The starting design is a nanobody directed at a bacterial transmembrane protein. Both chains are numbered sequentially, so nanobody positions follow no antibody numbering scheme.

Target: MLASWPLLAPPLVQALAMVFDEFYFHRQRGLGAWERIGHPLDTMTVLACLAWILFVQPSQRAVEIYVVLAIVSCLFVTKDEFVHARRCSSAEQWLHALLFVLHPLTLASYGLMWPAIHLGDSELPSFLRATRPLTTFVVGQSVLTTAFLLYQTIYWNLLRRRSWTPMRPSPDVR

Starting nanobody: QVQLQESGGGLVQAGGSLRLSCAASGSTDNILPMGWYRQAPGKQREFVAISAAYFENYAGSVKGRFTISRDNAKNTVYLQMNSLEPEDTAVYYCNVRTGYGDYWGQGTQVTVSA

Predicted structure:
Amino acid sequence: MLASWPLLAPPLVQALAMVFDEFYFHRQRGLGAWERIGHPLDTMTVLACLAWILFVQPSQRAVEIYVVLAIVSCLFVTKDEFVHARRCSSAEQWLHALLFVLHPLTLASYGLMWPAIHLGDSELPSFLRATRPLTTFVVGQSVLTTAFLLYQTIYWNLLRRRSWTPMRPSPDVR
Amino acid sequence: QVQLQESGGGLVQAGGSLRLSCAASGSTDNILPMGWYRQAPGKQREFVAISAAYFENYAGSVKGRFTISRDNAKNTVYLQMNSLEPEDTAVYYCNVRTGYGDYWGQGTQVTVSA
Repeated sequence: MLASWPLLAPPLVQALAMVFDEFYFHRQRGLGAWERIGHPLDTMTVLACLAWILFVQPSQRAVEIYVVLAIVSCLFVTKDEFVHARRCSSAEQWLHALLFVLHPLTLASYGLMWPAIHLGDSELPSFLRATRPLTTFVVGQSVLTTAFLLYQTIYWNLLRRRSWTPMRPSPDVR
Repeated sequence: QVQLQESGGGLVQAGGSLRLSCAASGSTDNILPMGWYRQAPGKQREFVAISAAYFENYAGSVKGRFTISRDNAKNTVYLQMNSLEPEDTAVYYCNVRTGYGDYWGQGTQVTVSA
């Protein structure tokens, strides 16, 4: 019960799933403008949540604001469903469903880690004390998320913005 | 910009009770983490109890005997200390954590006689 490692699982699984989704599915099929622009915006909503817990003390009002930020982030990501059925294989759609579930779990895990960023070990509830590096973990996740945002912006919107070809390049069936 | 006023300390016999109060003034409309710490002569300041947005926590040495509570309308935190022991003798300090840093009260002496 006292180990805090379950809090780390949702962000880690989400990160692995996002990397697999990006480099196995997105790179192969290409992204249209909706997704090329939408994905960095999704990442920005996650960064807003991470910045909030890194820089703001967990007061009652701050927690209320975090919950709103997290709900907005979870709802905003659902915009991708407008294009998924038309552009994604069954396997990619399954992975996206998993990511939709992981998204709120990840933001909830960060919310539970929030006191460990600002309070000392003696002040923390027991379920947070077993993991000395929770602040280091959240900072590391913030750095990686920022790096992923830069990748999404540069690769899909500066280097490849004209590459929206669907998964069916120049088929002979026309 | 937060000022803390502690009260309720004093002399009590072992087994007795005291209730400490800490009133915060200044930028106080937030429900900020507030807690109690103590420092015995010749020892380092140690954590006693904290009240935060969605949890309370206690040092192991006082759990079950001390209770932290909060009156948000008065922006005041209380420490009910029951079953006091001579080892609880210390200066008790109130603390509030803000985005601008931690603020500390002047401390109130609690002395528990055998």

Nanobody CDR1 residues I31 and L32 rest against target Q60 and S59, while CDR2 covers a stretch that includes target V63, P115, L119 and P125. Target E123 is surrounded by nanobody Y37, F47, I50, N57 and R97. All structures and binding changes described here are computed, and none has been checked by measurement. Each step modifies the best design so far, called the reference.

## Step 1: positions 55 and 99

The substitutions are F to Y at position 55, which packs against target P115, L119 and P125, and G to A at position 99, which grazes target Q57. Predicted affinity falls sharply, and no reliable pose emerges. A hydroxyl may suit this nonpolar patch poorly, or the loop may need glycine's flexibility.

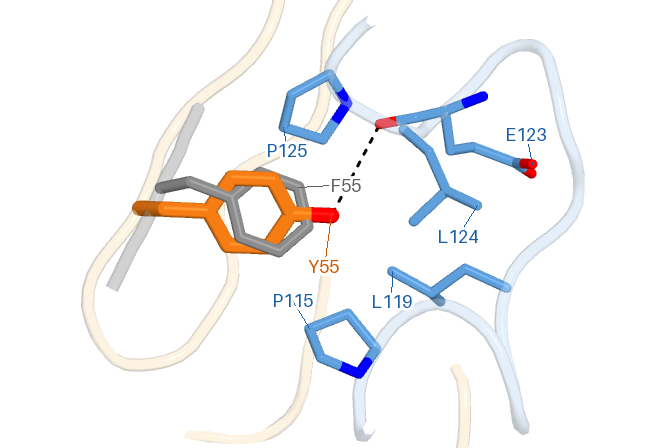
F to Y at position 55 near target P115, L119 and P125, with the old side chain gray, the new one orange and target residues blue. Each close-up shows one of several predicted models, with close polar atoms joined by dashes; the text goes by what most predictions agree on, which may be fewer bonds.

## Step 2: positions 53 and 97

A to N at position 53, beside target S59, Q60 and V63, accompanies R to Y at position 97, which contacts target L119 and forms a salt bridge with E123. The predicted strength of binding shrinks greatly, and the placement is uncertain. Tyrosine cannot supply the charge pairing, a plausible but unisolated cause.

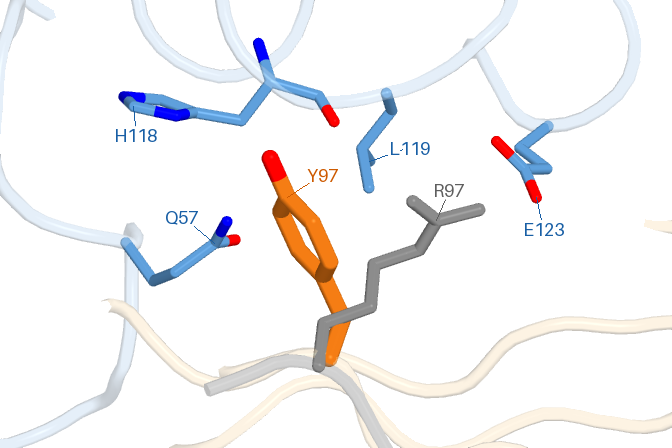
R to Y at position 97, overlaid on the earlier pose, near target L119 and E123.

## Step 3: positions 50 and 54

This step makes I to K at position 50 and Y to V at position 54. The isoleucine touches target L119 and E123; the tyrosine touches target V63 and P115 and hydrogen-bonds to the G111 backbone. The pair severely impairs predicted binding, leaving no dependable pose. Burying a charge and losing the tyrosine's reach could each contribute.

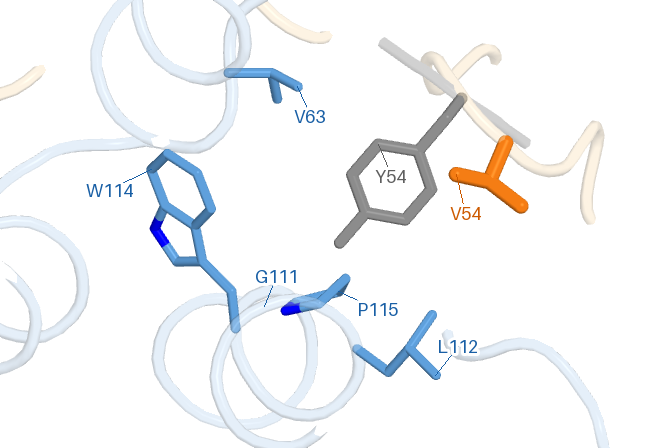
Y to V at position 54, overlaid on the earlier pose, near target V63, G111 and P115.

## Step 4: positions 30 and 33

N to Y at position 30, which brushes target R61, joins P to E at position 33, which brushes target Q57 and P58. With both made, binding is likely to be much poorer. No pose is well defined, and such faint original contacts do not explain the loss.

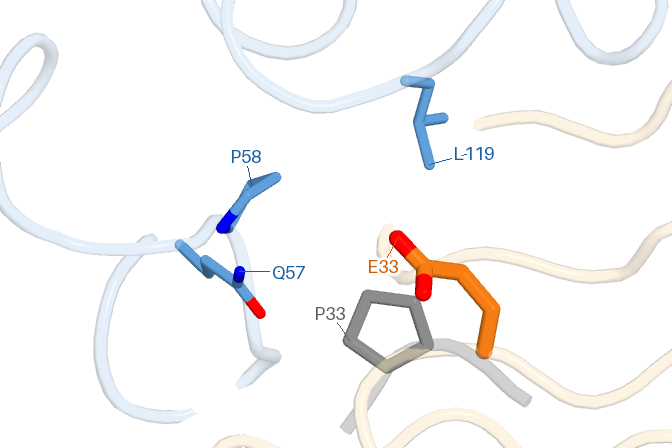
P to E at position 33 near target Q57, P58 and L119.

## Step 5: positions 54 and 97

Y to A at position 54, the contact with target V63, G111 and P115, is combined with R to Y at position 97, the partner of target E123. The variant greatly reduces predicted binding and has no reliable placement. It removes the groups behind both a hydrogen bond and a salt bridge, so either loss may matter.

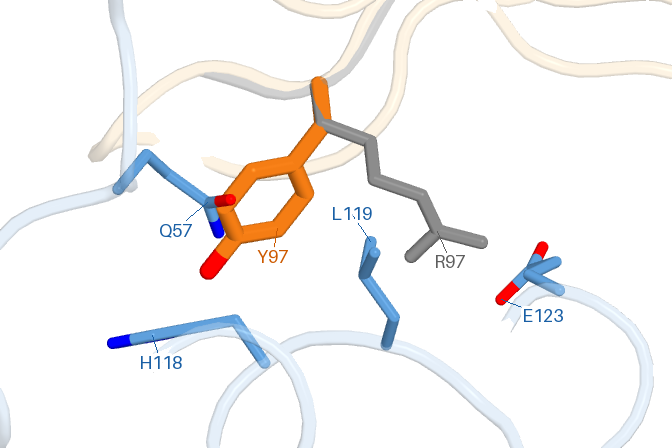
R to Y at position 97, overlaid on the earlier pose, near target H118, L119 and E123.

## Step 6: positions 53 and 55

The substitutions are A to Y at position 53, next to target S59, Q60 and V63, and F to W at position 55, on target P115, L119 and P125. They leave predicted binding about as it is, and neither is kept. Y53 moves to target P58 and P115, while W55 adds target L124 and a hydrogen bond to the E123 backbone. Losses elsewhere, including nanobody I31's backbone bond to target Q60, may offset these gains.

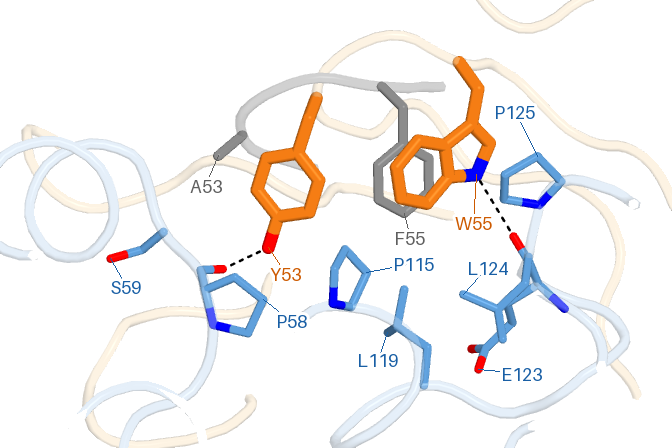
F to W at position 55 and A to Y at position 53 near target P58, P115, L119 and P125.

## Step 7: position 50

I to T at position 50 changes a residue lying against target L119 and E123. Predicted affinity falls, and the pose becomes uncertain. The smaller, more polar threonine probably covers the target leucine less well.

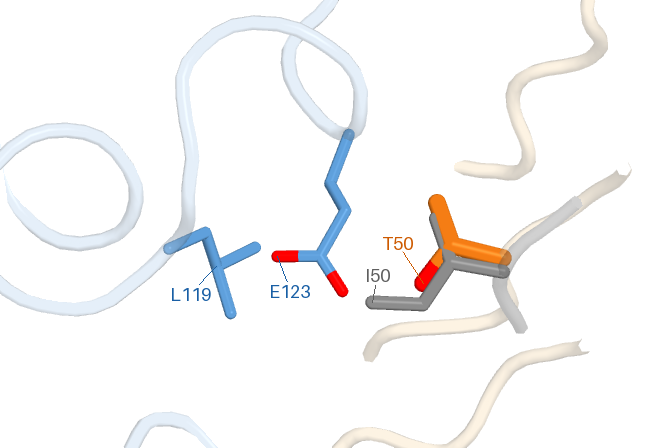
I to T at position 50 near target L119 and E123.

## Step 8: position 57

N to L at position 57 replaces an amide that hydrogen-bonds to the backbone of target E123 and L124. Modelled binding strength shrinks drastically, with no trustworthy pose. Leucine is similar in size, but its side chain cannot hydrogen-bond, which likely explains the result.

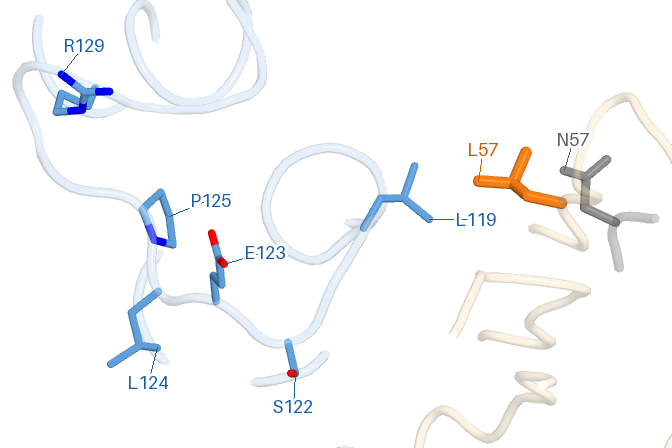
N to L at position 57 near target S122, E123 and L124.

## Step 9: position 53

A to V at position 53 enlarges the side chain facing target S59, Q60 and V63. It improves predicted binding, and the variant becomes the reference. V53 keeps the same partners, and nanobody P33 now packs against target Q57. The added methyl groups may fill the space more snugly.

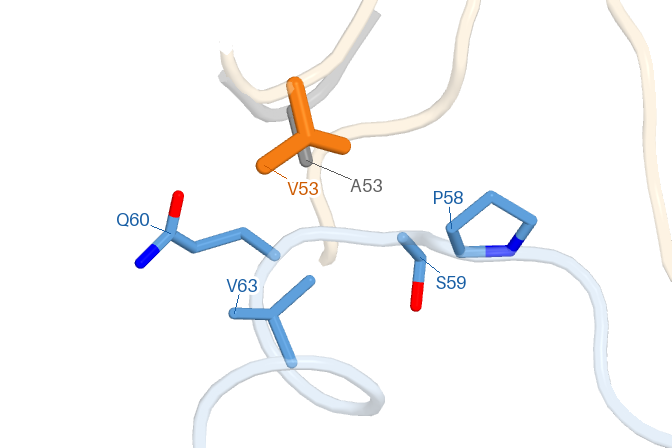
A to V at position 53 near target S59, Q60 and V63.

## Step 10: positions 30 and 32

N to G at position 30 is paired with L to Y at position 32. In the reference, N30 hydrogen-bonds to target S59 and the R61 backbone, and L32 touches target S59. Binding is likely to be comparable, so the reference stands. G30 makes no stable contact, Y32 still meets target S59, and nanobody P33 leaves target Q57. The asparagine's bonds appear dispensable, unless the tyrosine compensates.

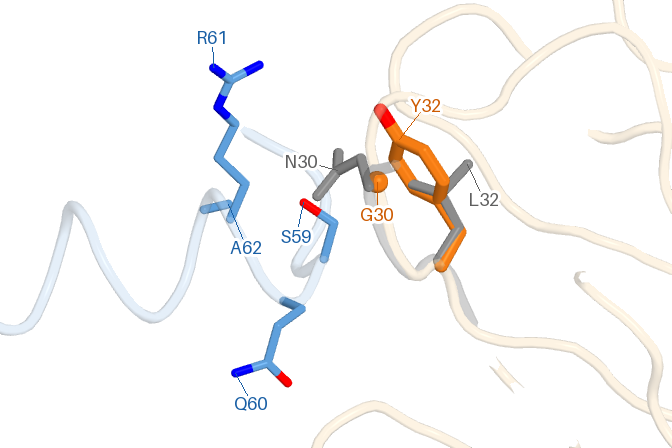
N to G at position 30 and L to Y at position 32 near target S59 and R61.

## Step 11: positions 50 and 57

I to F at position 50, against target L119 and E123, comes with N to D at position 57, now bonded to the target backbone from S122 to L124. The variant reduces predicted binding substantially and yields no clear pose. Aspartate loses the amide donor and brings negative charge near target E123, while phenylalanine may crowd the site.

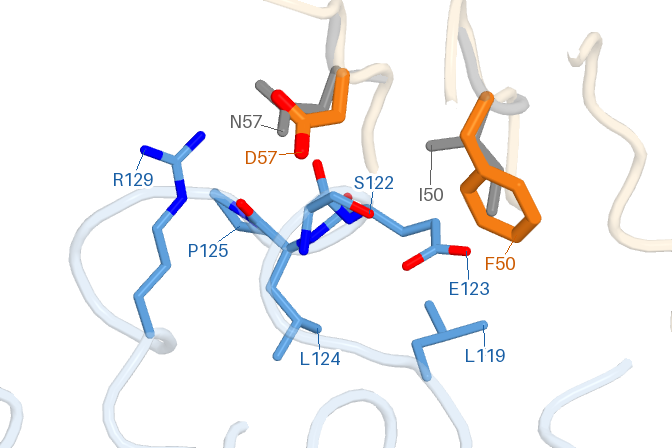
N to D at position 57 and I to F at position 50, overlaid on the earlier pose, near target L119 and E123.

## Step 12: position 55

F to H at position 55 alters the ring resting on target P115, L119 and P125. It weakens predicted binding greatly, and the placement is unreliable. Histidine is smaller and more polar than phenylalanine or tryptophan, suggesting that this patch needs a large hydrophobic face.

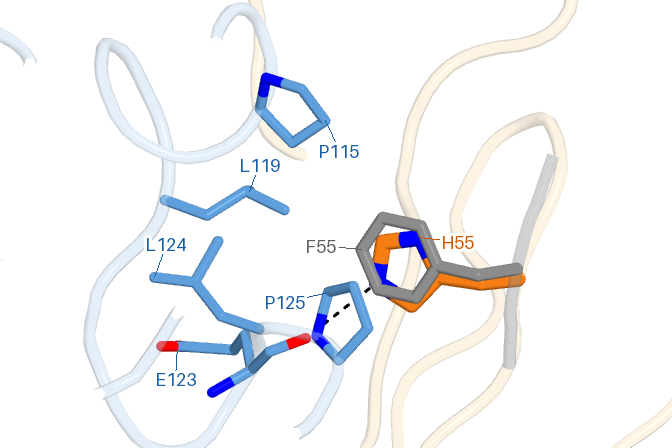
F to H at position 55 near target P115, L119 and P125.

## Step 13: positions 53 and 54

V to A at position 53, beside target S59, Q60 and V63, joins Y to M at position 54, which meets target V63, G111 and P115. Predicted affinity falls. A53 loses target V63, and M54 keeps its packing but lacks the hydrogen bond to target G111. Undoing step 9 may account for some or all of the decline.

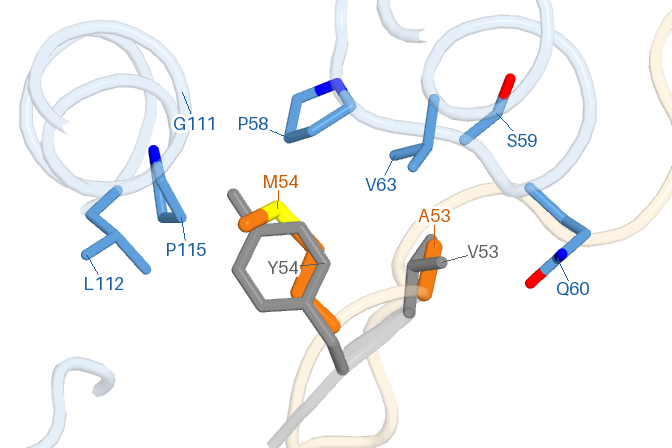
Y to M at position 54 and V to A at position 53 near target V63, G111 and P115.

## Step 14: positions 53 and 98

V to A at position 53, facing the same target residues, now accompanies T to D at position 98, which grazes target Q57. Computed binding strength shrinks sharply. A53 again loses target V63, although D98 gains a backbone hydrogen bond with target Q57. The drop exceeds that of step 13, hinting that aspartate carries a cost the contacts do not reveal.

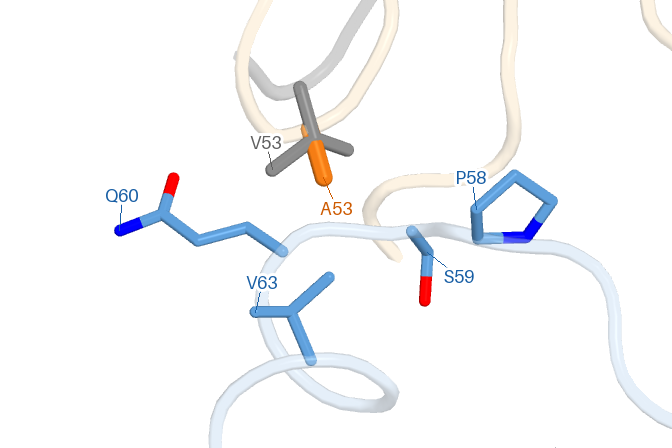
V to A at position 53 near target S59, Q60 and V63.

## Step 15: positions 32 and 33

The substitutions are L to Y at position 32, touching target S59, and P to A at position 33, touching target Q57. They improve predicted binding, and both enter the reference. Y32 spreads across target Q57, P58, S59, H118 and L119, while A33 only skims L119 and nanobody I31 loses its packing and backbone bond with target Q60. In step 10 the tyrosine reached only target S59, so removing proline may let the ring settle more broadly.

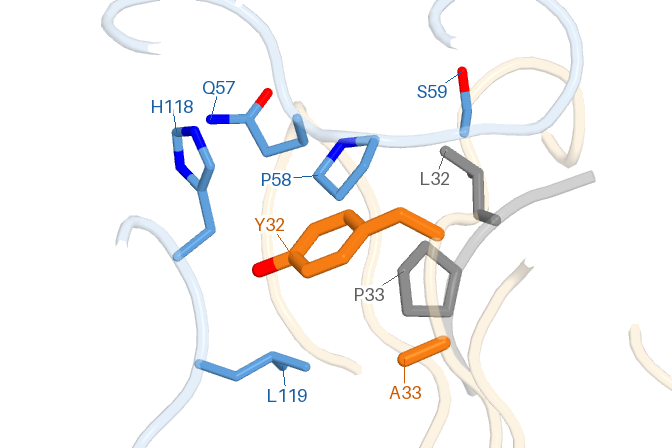
L to Y at position 32 and P to A at position 33 near target Q57, P58, H118 and L119.

## Step 16: positions 33 and 53

A to L at position 33, at the edge of target L119, is combined with V to P at position 53, now against target S59 and Q60. Binding is likely to be far poorer. P53 adds target V63, and Y32 hydrogen-bonds to target Q57. L33 packs against target L119, but nanobody Y32, I50 and R97 all lose that contact. Leucine may displace them, and proline may also strain CDR2.

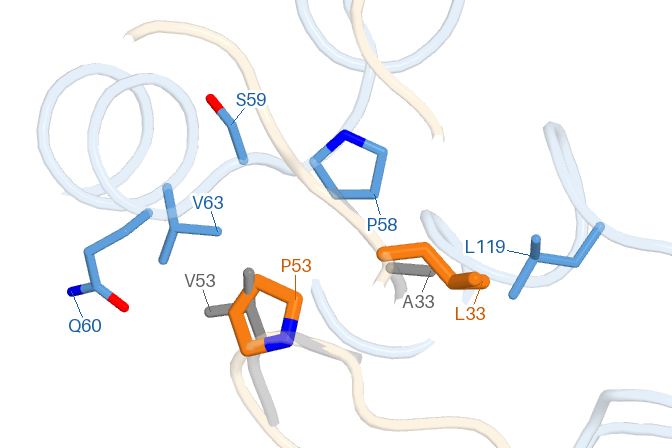
V to P at position 53 and A to L at position 33 near target Q60, V63 and L119.

## Step 17: positions 31 and 97

I to T at position 31, which now only skims target S59 and Q60, joins R to K at position 97, the contact with target L119 and E123. The variant improves predicted binding and becomes the reference. Both positions keep their contacts, including the salt bridge, so these do not explain the gain, and neither substitution can be credited alone.

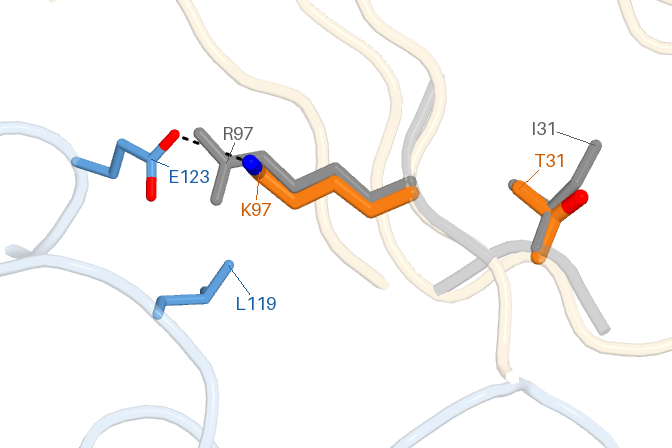
R to K at position 97 and I to T at position 31, with target L119 and E123.

## Step 18: position 32

Y to W at position 32 enlarges the ring lying on target Q57, P58, S59 and L119. It weakens predicted binding, and the tyrosine stays. W32 keeps those partners and adds target H118, so the contacts do not account for the loss; the bulkier ring may fit less comfortably.

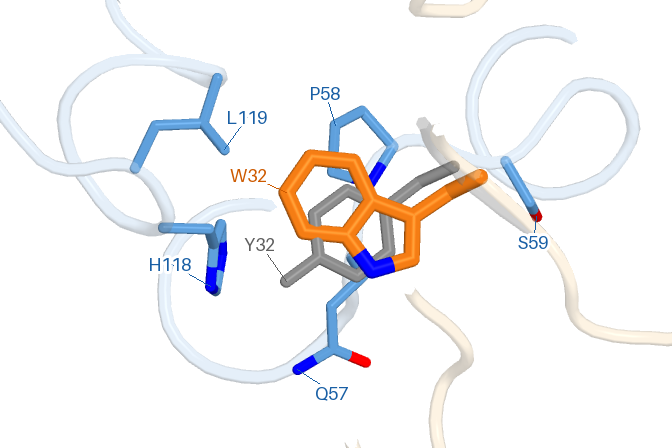
Y to W at position 32 near target Q57, P58, H118 and L119.

## What the predictions favor

The best design overall comes from step 17 and carries T31, Y32, A33, V53 and K97. It is predicted to bind far better than the start, with a confidently modelled interface.

Final nanobody: QVQLQESGGGLVQAGGSLRLSCAASGSTDNTYAMGWYRQAPGKQREFVAISAVYFENYAGSVKGRFTISRDNAKNTVYLQMNSLEPEDTAVYYCNVKTGYGDYWGQGTQVTVSA

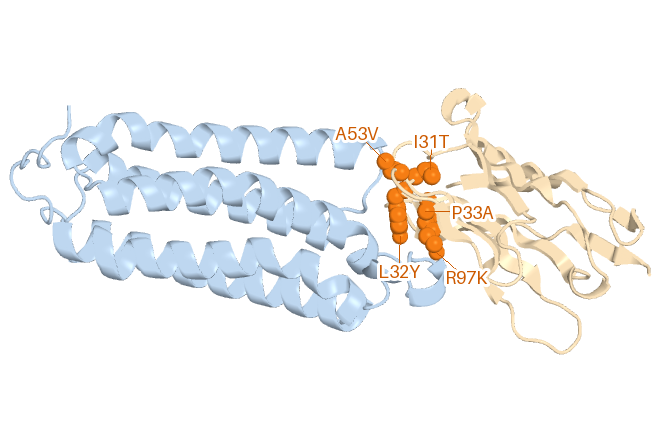
The final complex, with the target pale blue, the nanobody pale orange and side chains that differ from the start as orange spheres.

The predictions favor hydrophobic cover for target P115, L119 and P125, supplied by nanobody I50 and F55. Around target E123 they favor a positive charge at nanobody position 97 and an amide at 57 that bonds to the target backbone, alongside framework Y37 and F47, which were never varied. Nanobody Y54 contributes packing and a hydrogen bond to target G111. Along target Q57 to Q60, the preferred nanobody residues are valine at 53 and tyrosine at 32, with a small neighbor at 33.

The clearest nanobody choices to avoid are threonine at 50, leucine at 57, histidine at 55 and tryptophan at 32. Losing the charge at 97, replacing Y54, enlarging A33 and adding acidic residues at 33, 57 or 98 also look unfavorable, though each was tested only alongside another substitution.